Engineer: Which surface of the target does the binder cover?

Analyst: A glycine-rich loop, neighbouring strands and a short helix on the hypervirulence associated protein TUDOR domain-containing protein from Polyporales. All structures and outcomes here are computed, not measured.

Engineer: The target sequence is MTDKLEEGQDVSWRWGGGNPSGKVAEIVEEGKAEVTSNKGNTVSRNAREGDPAVKISRDGNDVVKLAHELNEVKDA

The starting binder, a nanobody, is QVQLQESGGGLVQAGGSLRLSCAASGRTDSITEMGWFRQAPGTEREFVAAIDVGFGETYYADSVKGRFTISIDKAKNTVYLQMNSLKPEDTAVYYCAAVTEDSPNGRYDYWGQGTQVTVSS

This is the structural model for those sequences.
Amino acid sequence: MTDKLEEGQDVSWRWGGGNPSGKVAEIVEEGKAEVTSNKGNTVSRNAREGDPAVKISRDGNDVVKLAHELNEVKDA
Amino acid sequence: QVQLQESGGGLVQAGGSLRLSCAASGRTDSITEMGWFRQAPGTEREFVAAIDVGFGETYYADSVKGRFTISIDKAKNTVYLQMNSLKPEDTAVYYCAAVTEDSPNGRYDYWGQGTQVTVSS
């Protein structure tokens, strides 16, 4: 499954009642992935075996998700 | 595991206000998102509001924007839904829900029992 995730890939995830999307900026296979919000807060996720922590860039705040939380967005 | 308990529902006149509470217990440190849903008889359950535990960002259904406010008291592990300017169409059973780091596909997989809100004209 991790061989399907690449930097620059478009992904989506569920948030509230929507499915925002963004581009994979970094795949952290061991240890912690951390992002900082526009308000200066930090959020992190710890990678797990077979479930990397993924930093995602988008307009607005960057996000960090575990790979199992992400969906592939095809060329649409 | 996570347990959720709603409270604060009741009968209110149109134009009135109610505040719902949802107390979380159990493995509350694993919670990443909390939200409110509602279901009126004969309809599908619909999303109302969510709050991200990390950055505290909020998300509202269009039908409640400007009238409802979701907030969290991290010290009490409790999320609130302040409902103002209530309308008869807000009548429903309101459910609290949670997402954890282990939730499959990042979906809401923990739910409370629901609390009835009835708005009379």

Numbering runs sequentially along each chain, with no antibody scheme. Each design is compared with the reference, the best binder so far. Does the binder hold more tightly with isoleucine in place of Glu33, threonine in place of Ala50 and glutamine in place of Asn105?

Analyst: No, predicted binding is far weaker. Glu33 in CDR1 normally forms a salt bridge with target Arg14, rests against Trp15 and hydrogen-bonds to the Gly16 backbone. Isoleucine cannot supply those polar bonds, but with three replacements and no reliable pose, the blame is uncertain.

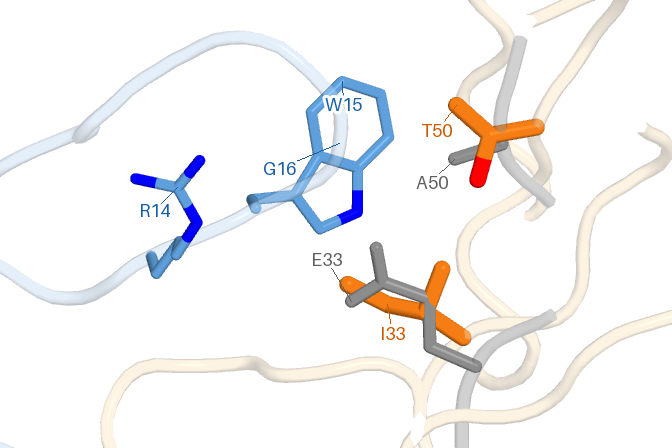
Isoleucine in place of Glu33 and threonine in place of Ala50 near target Arg14, Trp15 and Gly16, with old side chains gray, new ones orange and target residues blue. Only one of the repeated predictions is pictured each time, with dashes for its possible hydrogen bonds; some don't hold up in repeat predictions, and the text doesn't count them.

Engineer: Is binding gained or reduced with proline in place of Asn105?

Analyst: Sharply reduced, in the prediction, with no dependable pose. Asn105 in CDR3 only grazes target His68 and Glu69, so proline's rigid ring may be distorting the loop.

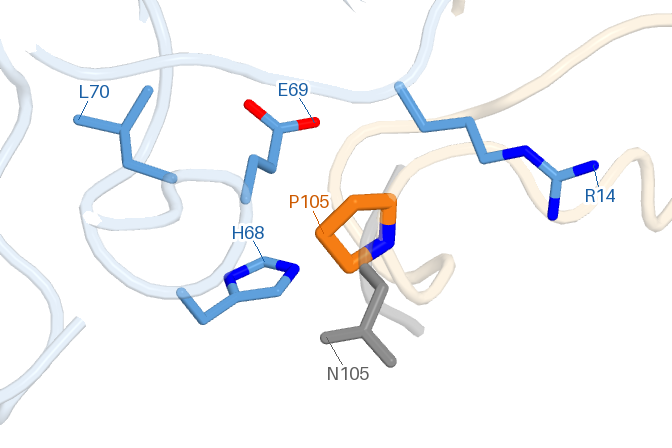
Proline in place of Asn105, with target Arg14, His68, Glu69 and Leu70.

Engineer: True or false: lysine in place of Thr32, valine in place of Ala50 and isoleucine in place of Glu57 make a weaker binder.

Analyst: True, it is predicted to be much weaker, and its placement is uncertain. Thr32 and Ala50 make only glancing contact, whereas Glu57 in CDR2 pairs with target Arg58 and hydrogen-bonds to Asn61. Losing those bonds is a plausible cause, though not an isolated one.

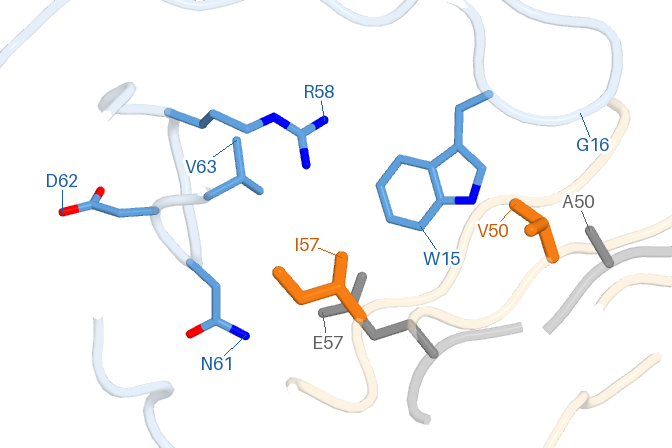
Isoleucine in place of Glu57 and valine in place of Ala50, near target Trp15, Gly16, Arg58 and Asn61.

Engineer: Which better describes the design with glycine in place of Asn105, stronger or weaker?

Analyst: Stronger, as modelled, and it becomes the reference. Glycine skims target His68 and Glu69 just as asparagine does, so contacts don't explain the gain. Given the proline result, CDR3 may benefit from backbone freedom here.

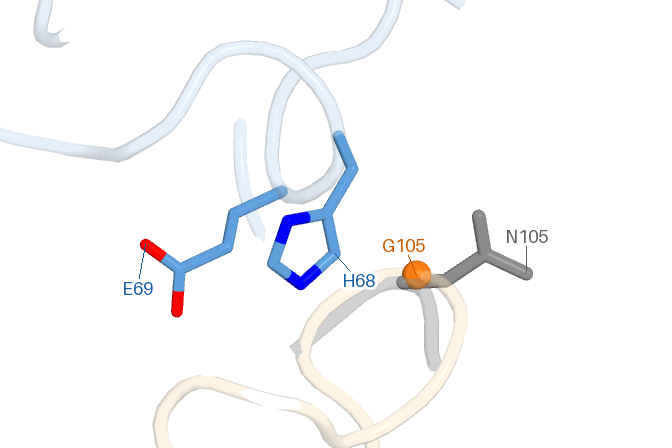
Glycine in place of Asn105, beside target His68 and Glu69.

Engineer: Do leucine in place of Phe55, aspartate in place of Gly105 and asparagine in place of Gly106 compromise recognition?

Analyst: Yes, predicted recognition suffers. Phe55 in CDR2 covers target Val35, Ser37, Asn41, Thr42 and Val43, while leucine keeps only Val43. Asp105 makes no lasting contact. Asn106 retains the backbone hydrogen bond to target Arg14, adds another and touches Glu69. Giving up two flexible glycines may outweigh these additions, but the effects cannot be separated.

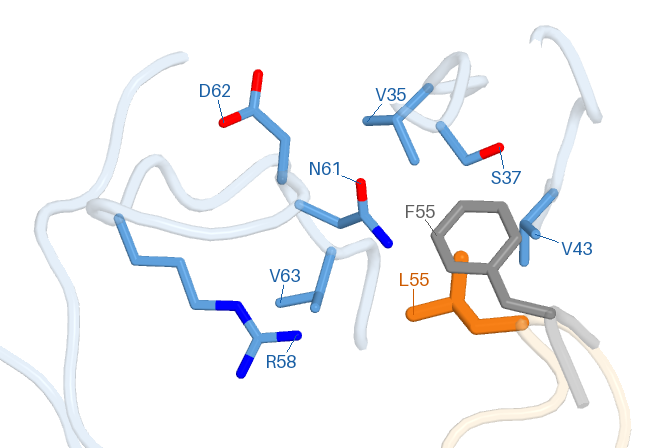
Leucine in place of Phe55, near target Val35, Ser37, Val43 and Asn61.

Engineer: Does glutamine in place of Tyr59 give tighter binding?

Analyst: Yes, computed binding is tighter, and this is the new reference. The CDR2 tyrosine lies along target Trp15 through Gly18, hydrogen-bonding to the Gly18 backbone. Glutamine instead bonds to the backbone of Trp15 and Gly17 while touching Trp15 and Gly16, and binder Ala50 now rests against Trp15. A flexible amide probably suits the exposed backbone of this loop.

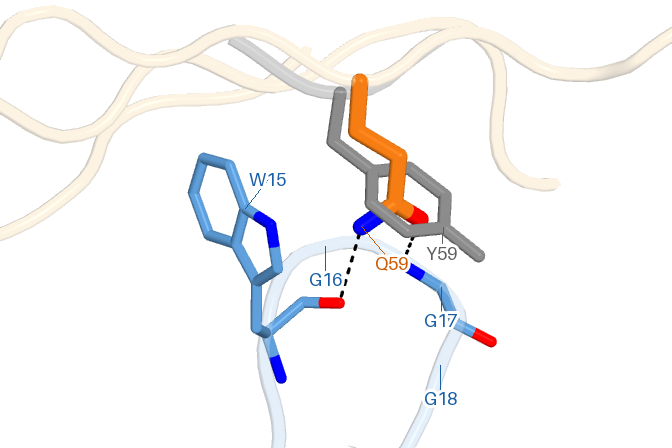
Glutamine in place of Tyr59, along target Trp15, Gly16, Gly17 and Gly18.

Engineer: Is binding gained or reduced with phenylalanine in place of Tyr108?

Analyst: Neither; the prediction is essentially unchanged, so the reference stays. Both rings lie against target Arg14, suggesting that the hydroxyl at this CDR3 position contributes little.

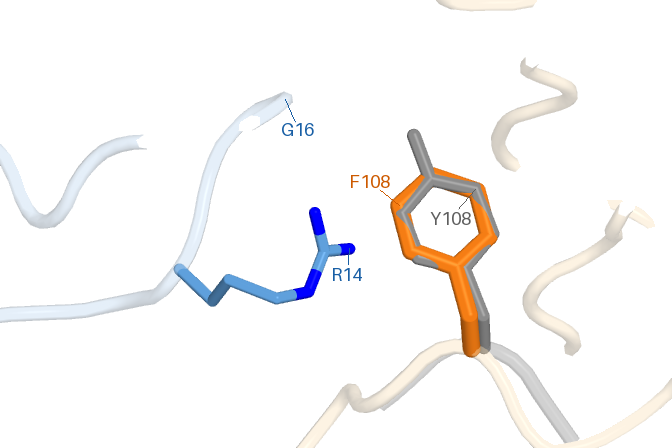
Phenylalanine in place of Tyr108, with target Arg14 and Gly16.

Engineer: True or false: alanine in place of Gly106 weakens the binder.

Analyst: True, it is expected to bind more weakly. The backbone hydrogen bond to target Arg14 survives, so the contacts leave this unexplained. This stretch of CDR3 may need a conformation that comes more easily to glycine.

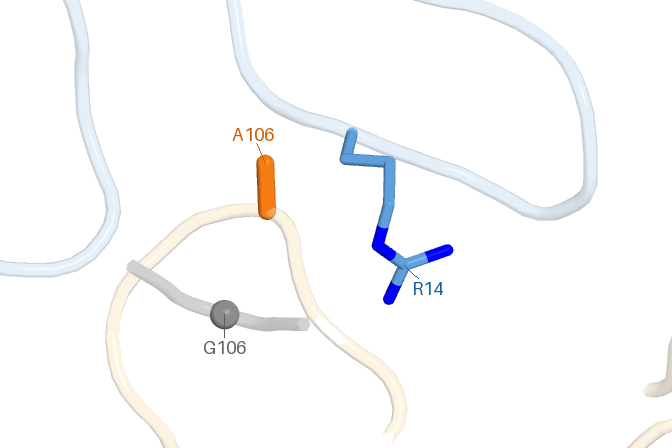
Alanine in place of Gly106 near target Arg14, with the old binder laid onto the new pose.

Engineer: Is the design stronger or weaker with leucine in place of Ile51, leucine in place of Phe55 and phenylalanine in place of Tyr108?

Analyst: Stronger, by prediction, and all three carry into the reference. Position 51 still only brushes target Trp15, and position 108 stays against Arg14. Leu55 keeps target Val43 and Asn61 but gives up Ser37, Asn41 and Thr42, while binder Glu57 gains contact with Trp15. Since Phe108 alone makes little difference, a better-seated CDR2 is plausible, but neither leucine can be credited individually.

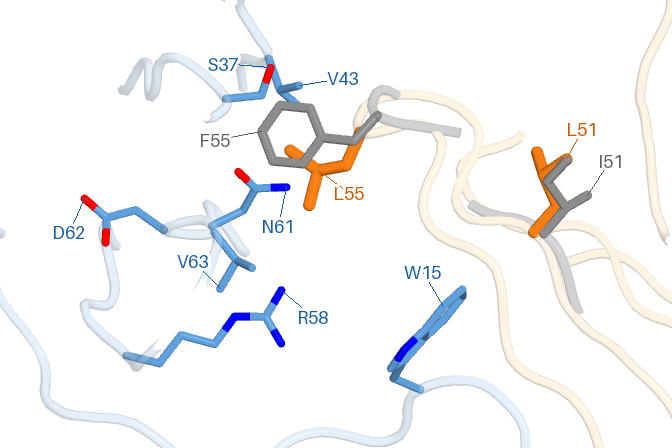
Leucine in place of both Phe55 and Ile51, near target Trp15, Ser37, Val43 and Asn61.

Engineer: Does tyrosine in place of Gly54 compromise recognition?

Analyst: Yes, modelled recognition is poorer. The ring settles against target Val43, which glycine hardly reaches. However, binder Leu55 loses target Asn61, Glu57 loses Trp15, and Glu101 loses Arg45. The bulk in CDR2 seems to displace its neighbours.

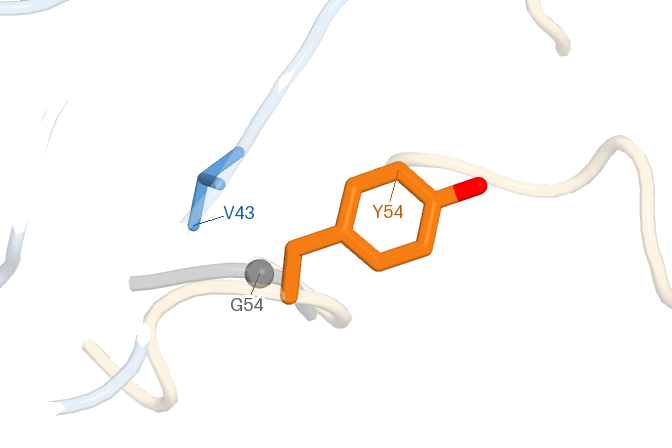
Tyrosine in place of Gly54, beside target Val43.

Engineer: Is binding tighter with tyrosine in place of Gln59?

Analyst: No, predicted binding is weaker. Tyrosine again stretches along the target loop and bonds to the Gly18 backbone, but the bonds to Trp15 and Gly17 go, and binder Leu55 slips off target Asn61. Glutamine is thus favored in two different backgrounds.

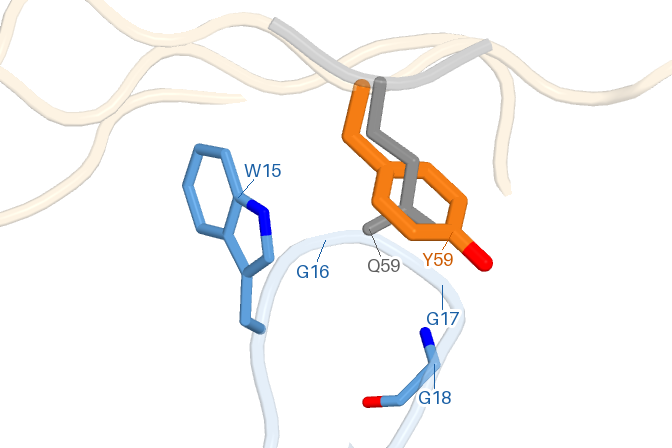
Tyrosine in place of Gln59, along target Trp15 through Gly18.

Engineer: Is binding gained or reduced with glutamate in place of Arg107?

Analyst: Neither; computed binding barely shifts, and the reference keeps arginine. Glutamate turns a marginal CDR3 contact with target Arg14 into a salt bridge. The cost of shedding water from the charges may cancel the benefit.

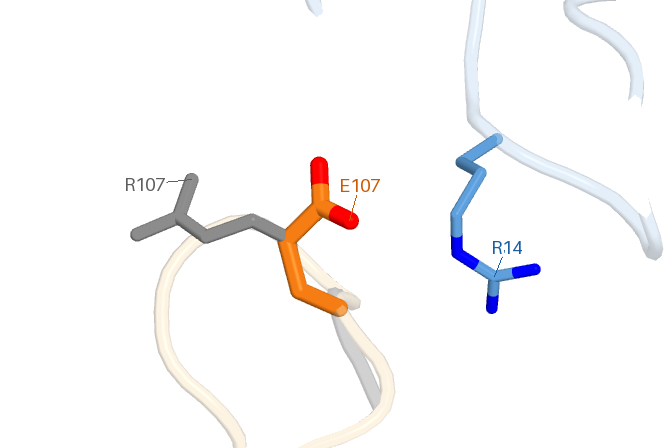
Glutamate in place of Arg107, near target Arg14.

Engineer: True or false: aspartate in place of Phe108 makes a weaker binder.

Analyst: True, according to the prediction. Aspartate forms a salt bridge with target Arg14 but gives up the ring's packing. With tyrosine and phenylalanine performing alike, a flat aromatic face against the arginine appears more useful here than an opposite charge.

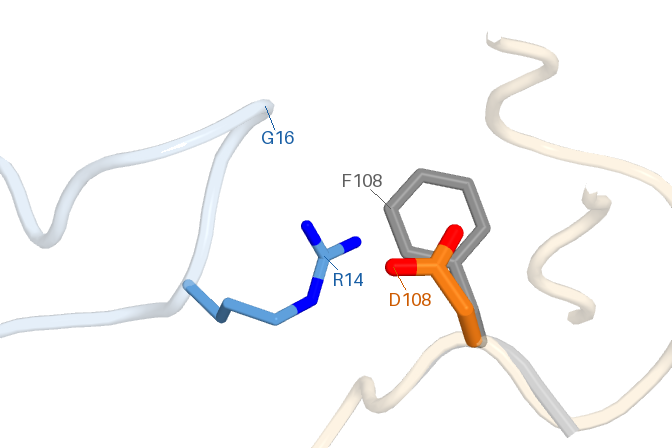
Aspartate in place of Phe108, with target Arg14 and Gly16.

Engineer: Which describes the design with arginine in place of Asp52, aspartate in place of Glu57 and glutamine in place of Thr100, stronger or weaker?

Analyst: Far weaker, as modelled. Positions 52 and 57 still touch target Trp15, but Asp57 lacks the bonds to Arg58 and Asn61, perhaps because it is too short. Gln100 loses a faint contact with target Glu69, and binder Leu55 leaves Val43 and Asn61. Binder Glu101 gains a salt bridge to target Arg45 and contact with Leu66, apparently too little to compensate. No single replacement can be blamed.

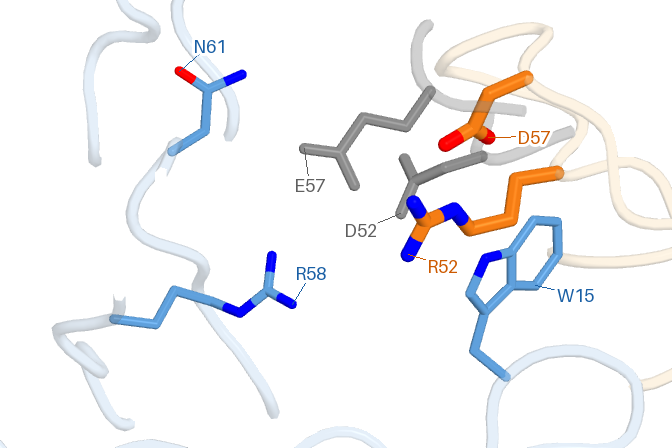
Aspartate in place of Glu57 and arginine in place of Asp52, near target Trp15, Arg58 and Asn61.

Engineer: Do tryptophan in place of Glu33, isoleucine in place of Asp52 and tryptophan in place of Phe108 compromise recognition?

Analyst: Yes, severely in the prediction, and no trustworthy pose emerges. All three original residues contact target Arg14 or Trp15. Two large rings could crowd that spot, and Glu33's polar bonds are forfeited, though the causes remain entangled.

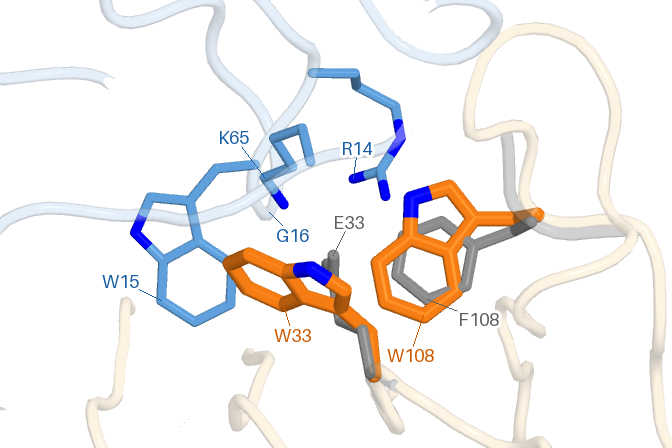
Tryptophan in place of both Glu33 and Phe108, laid onto the earlier design's pose near target Arg14, Trp15, Gly16 and Lys65.

Engineer: Does tyrosine in place of Asp52 give tighter binding?

Analyst: No, binding is expected to weaken. Tyrosine keeps the CDR2 contact with target Trp15, adds Val63 and hydrogen-bonds to the Val64 backbone, but binder Glu57 loses its bond to target Asn61. The larger side chain may unsettle the loop.

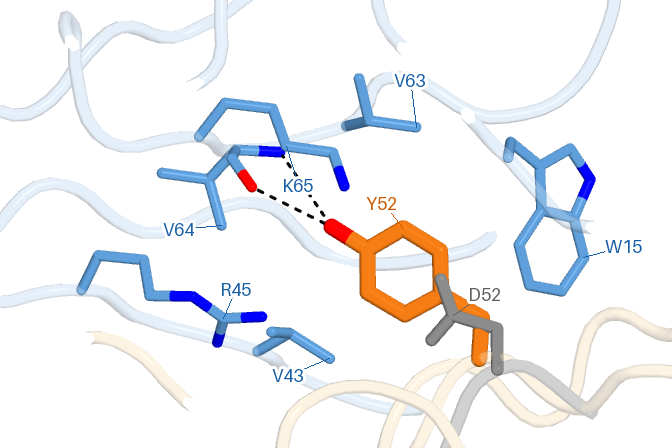
Tyrosine in place of Asp52, with target Trp15, Val43, Val63 and Val64.

Engineer: Is binding gained or reduced with tryptophan in place of Thr32, leucine in place of Glu33 and tyrosine in place of Leu55?

Analyst: Predicted binding is greatly reduced, leaving no credible pose to inspect. Thr32 normally just grazes target Arg45, and Leu55 sits against Val43 and Asn61. Leucine cannot reproduce Glu33's bonds to target Arg14 and Gly16, a likely contributor, although Glu33 is never changed alone.

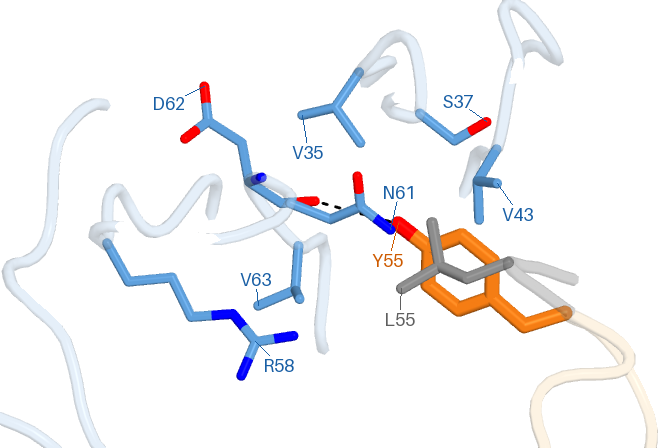
Tyrosine in place of Leu55, near target Val35, Ser37, Val43 and Asn61.

Engineer: Which design is best overall?

Analyst: The one carrying Leu51, Leu55, Gln59, Gly105 and Phe108. It is predicted to bind far better than the starting binder, with a confidently modelled interface.

Its sequence is QVQLQESGGGLVQAGGSLRLSCAASGRTDSITEMGWFRQAPGTEREFVAALDVGLGETQYADSVKGRFTISIDKAKNTVYLQMNSLKPEDTAVYYCAAVTEDSPGGRFDYWGQGTQVTVSS

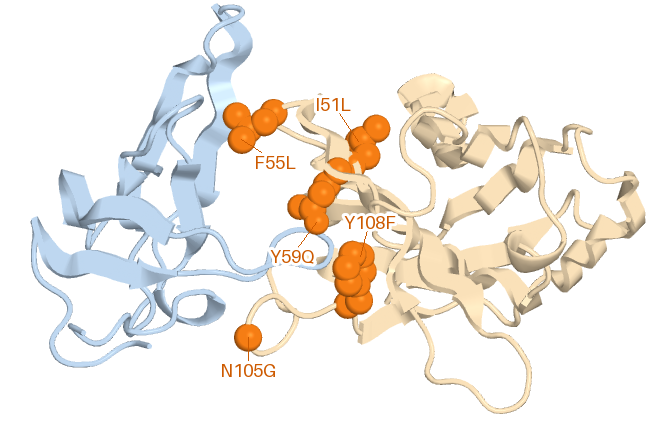
The final complex, with the target pale blue, the binder pale orange and side chains that differ from the start as orange spheres.

Engineer: What does this target want from a binder?

Analyst: The predictions favor a close fit around target Arg14 through Gly17. On the binder, that means Glu33 pairing with the arginine, an aromatic ring at 108 lying against it, and Gln59 bonding to the loop's backbone. Binder Phe47 covers the target glycines, while compact Ala50 and Asp52 meet Trp15.

Around that core, binder Glu57 pairs with target Arg58, and Leu55 offers a hydrophobic side chain to Val43. Binder Glu101 and Asp102 pair with target Arg48, and the backbone at 101 and 103 bonds to His68, though these positions are never varied.

The predictions also favor glycine at binder positions 54, 105 and 106. They argue against proline at 105, bulky rings at 52 or 54, trading the ring at 108 for an acid, and combinations that remove Glu33 or Glu57.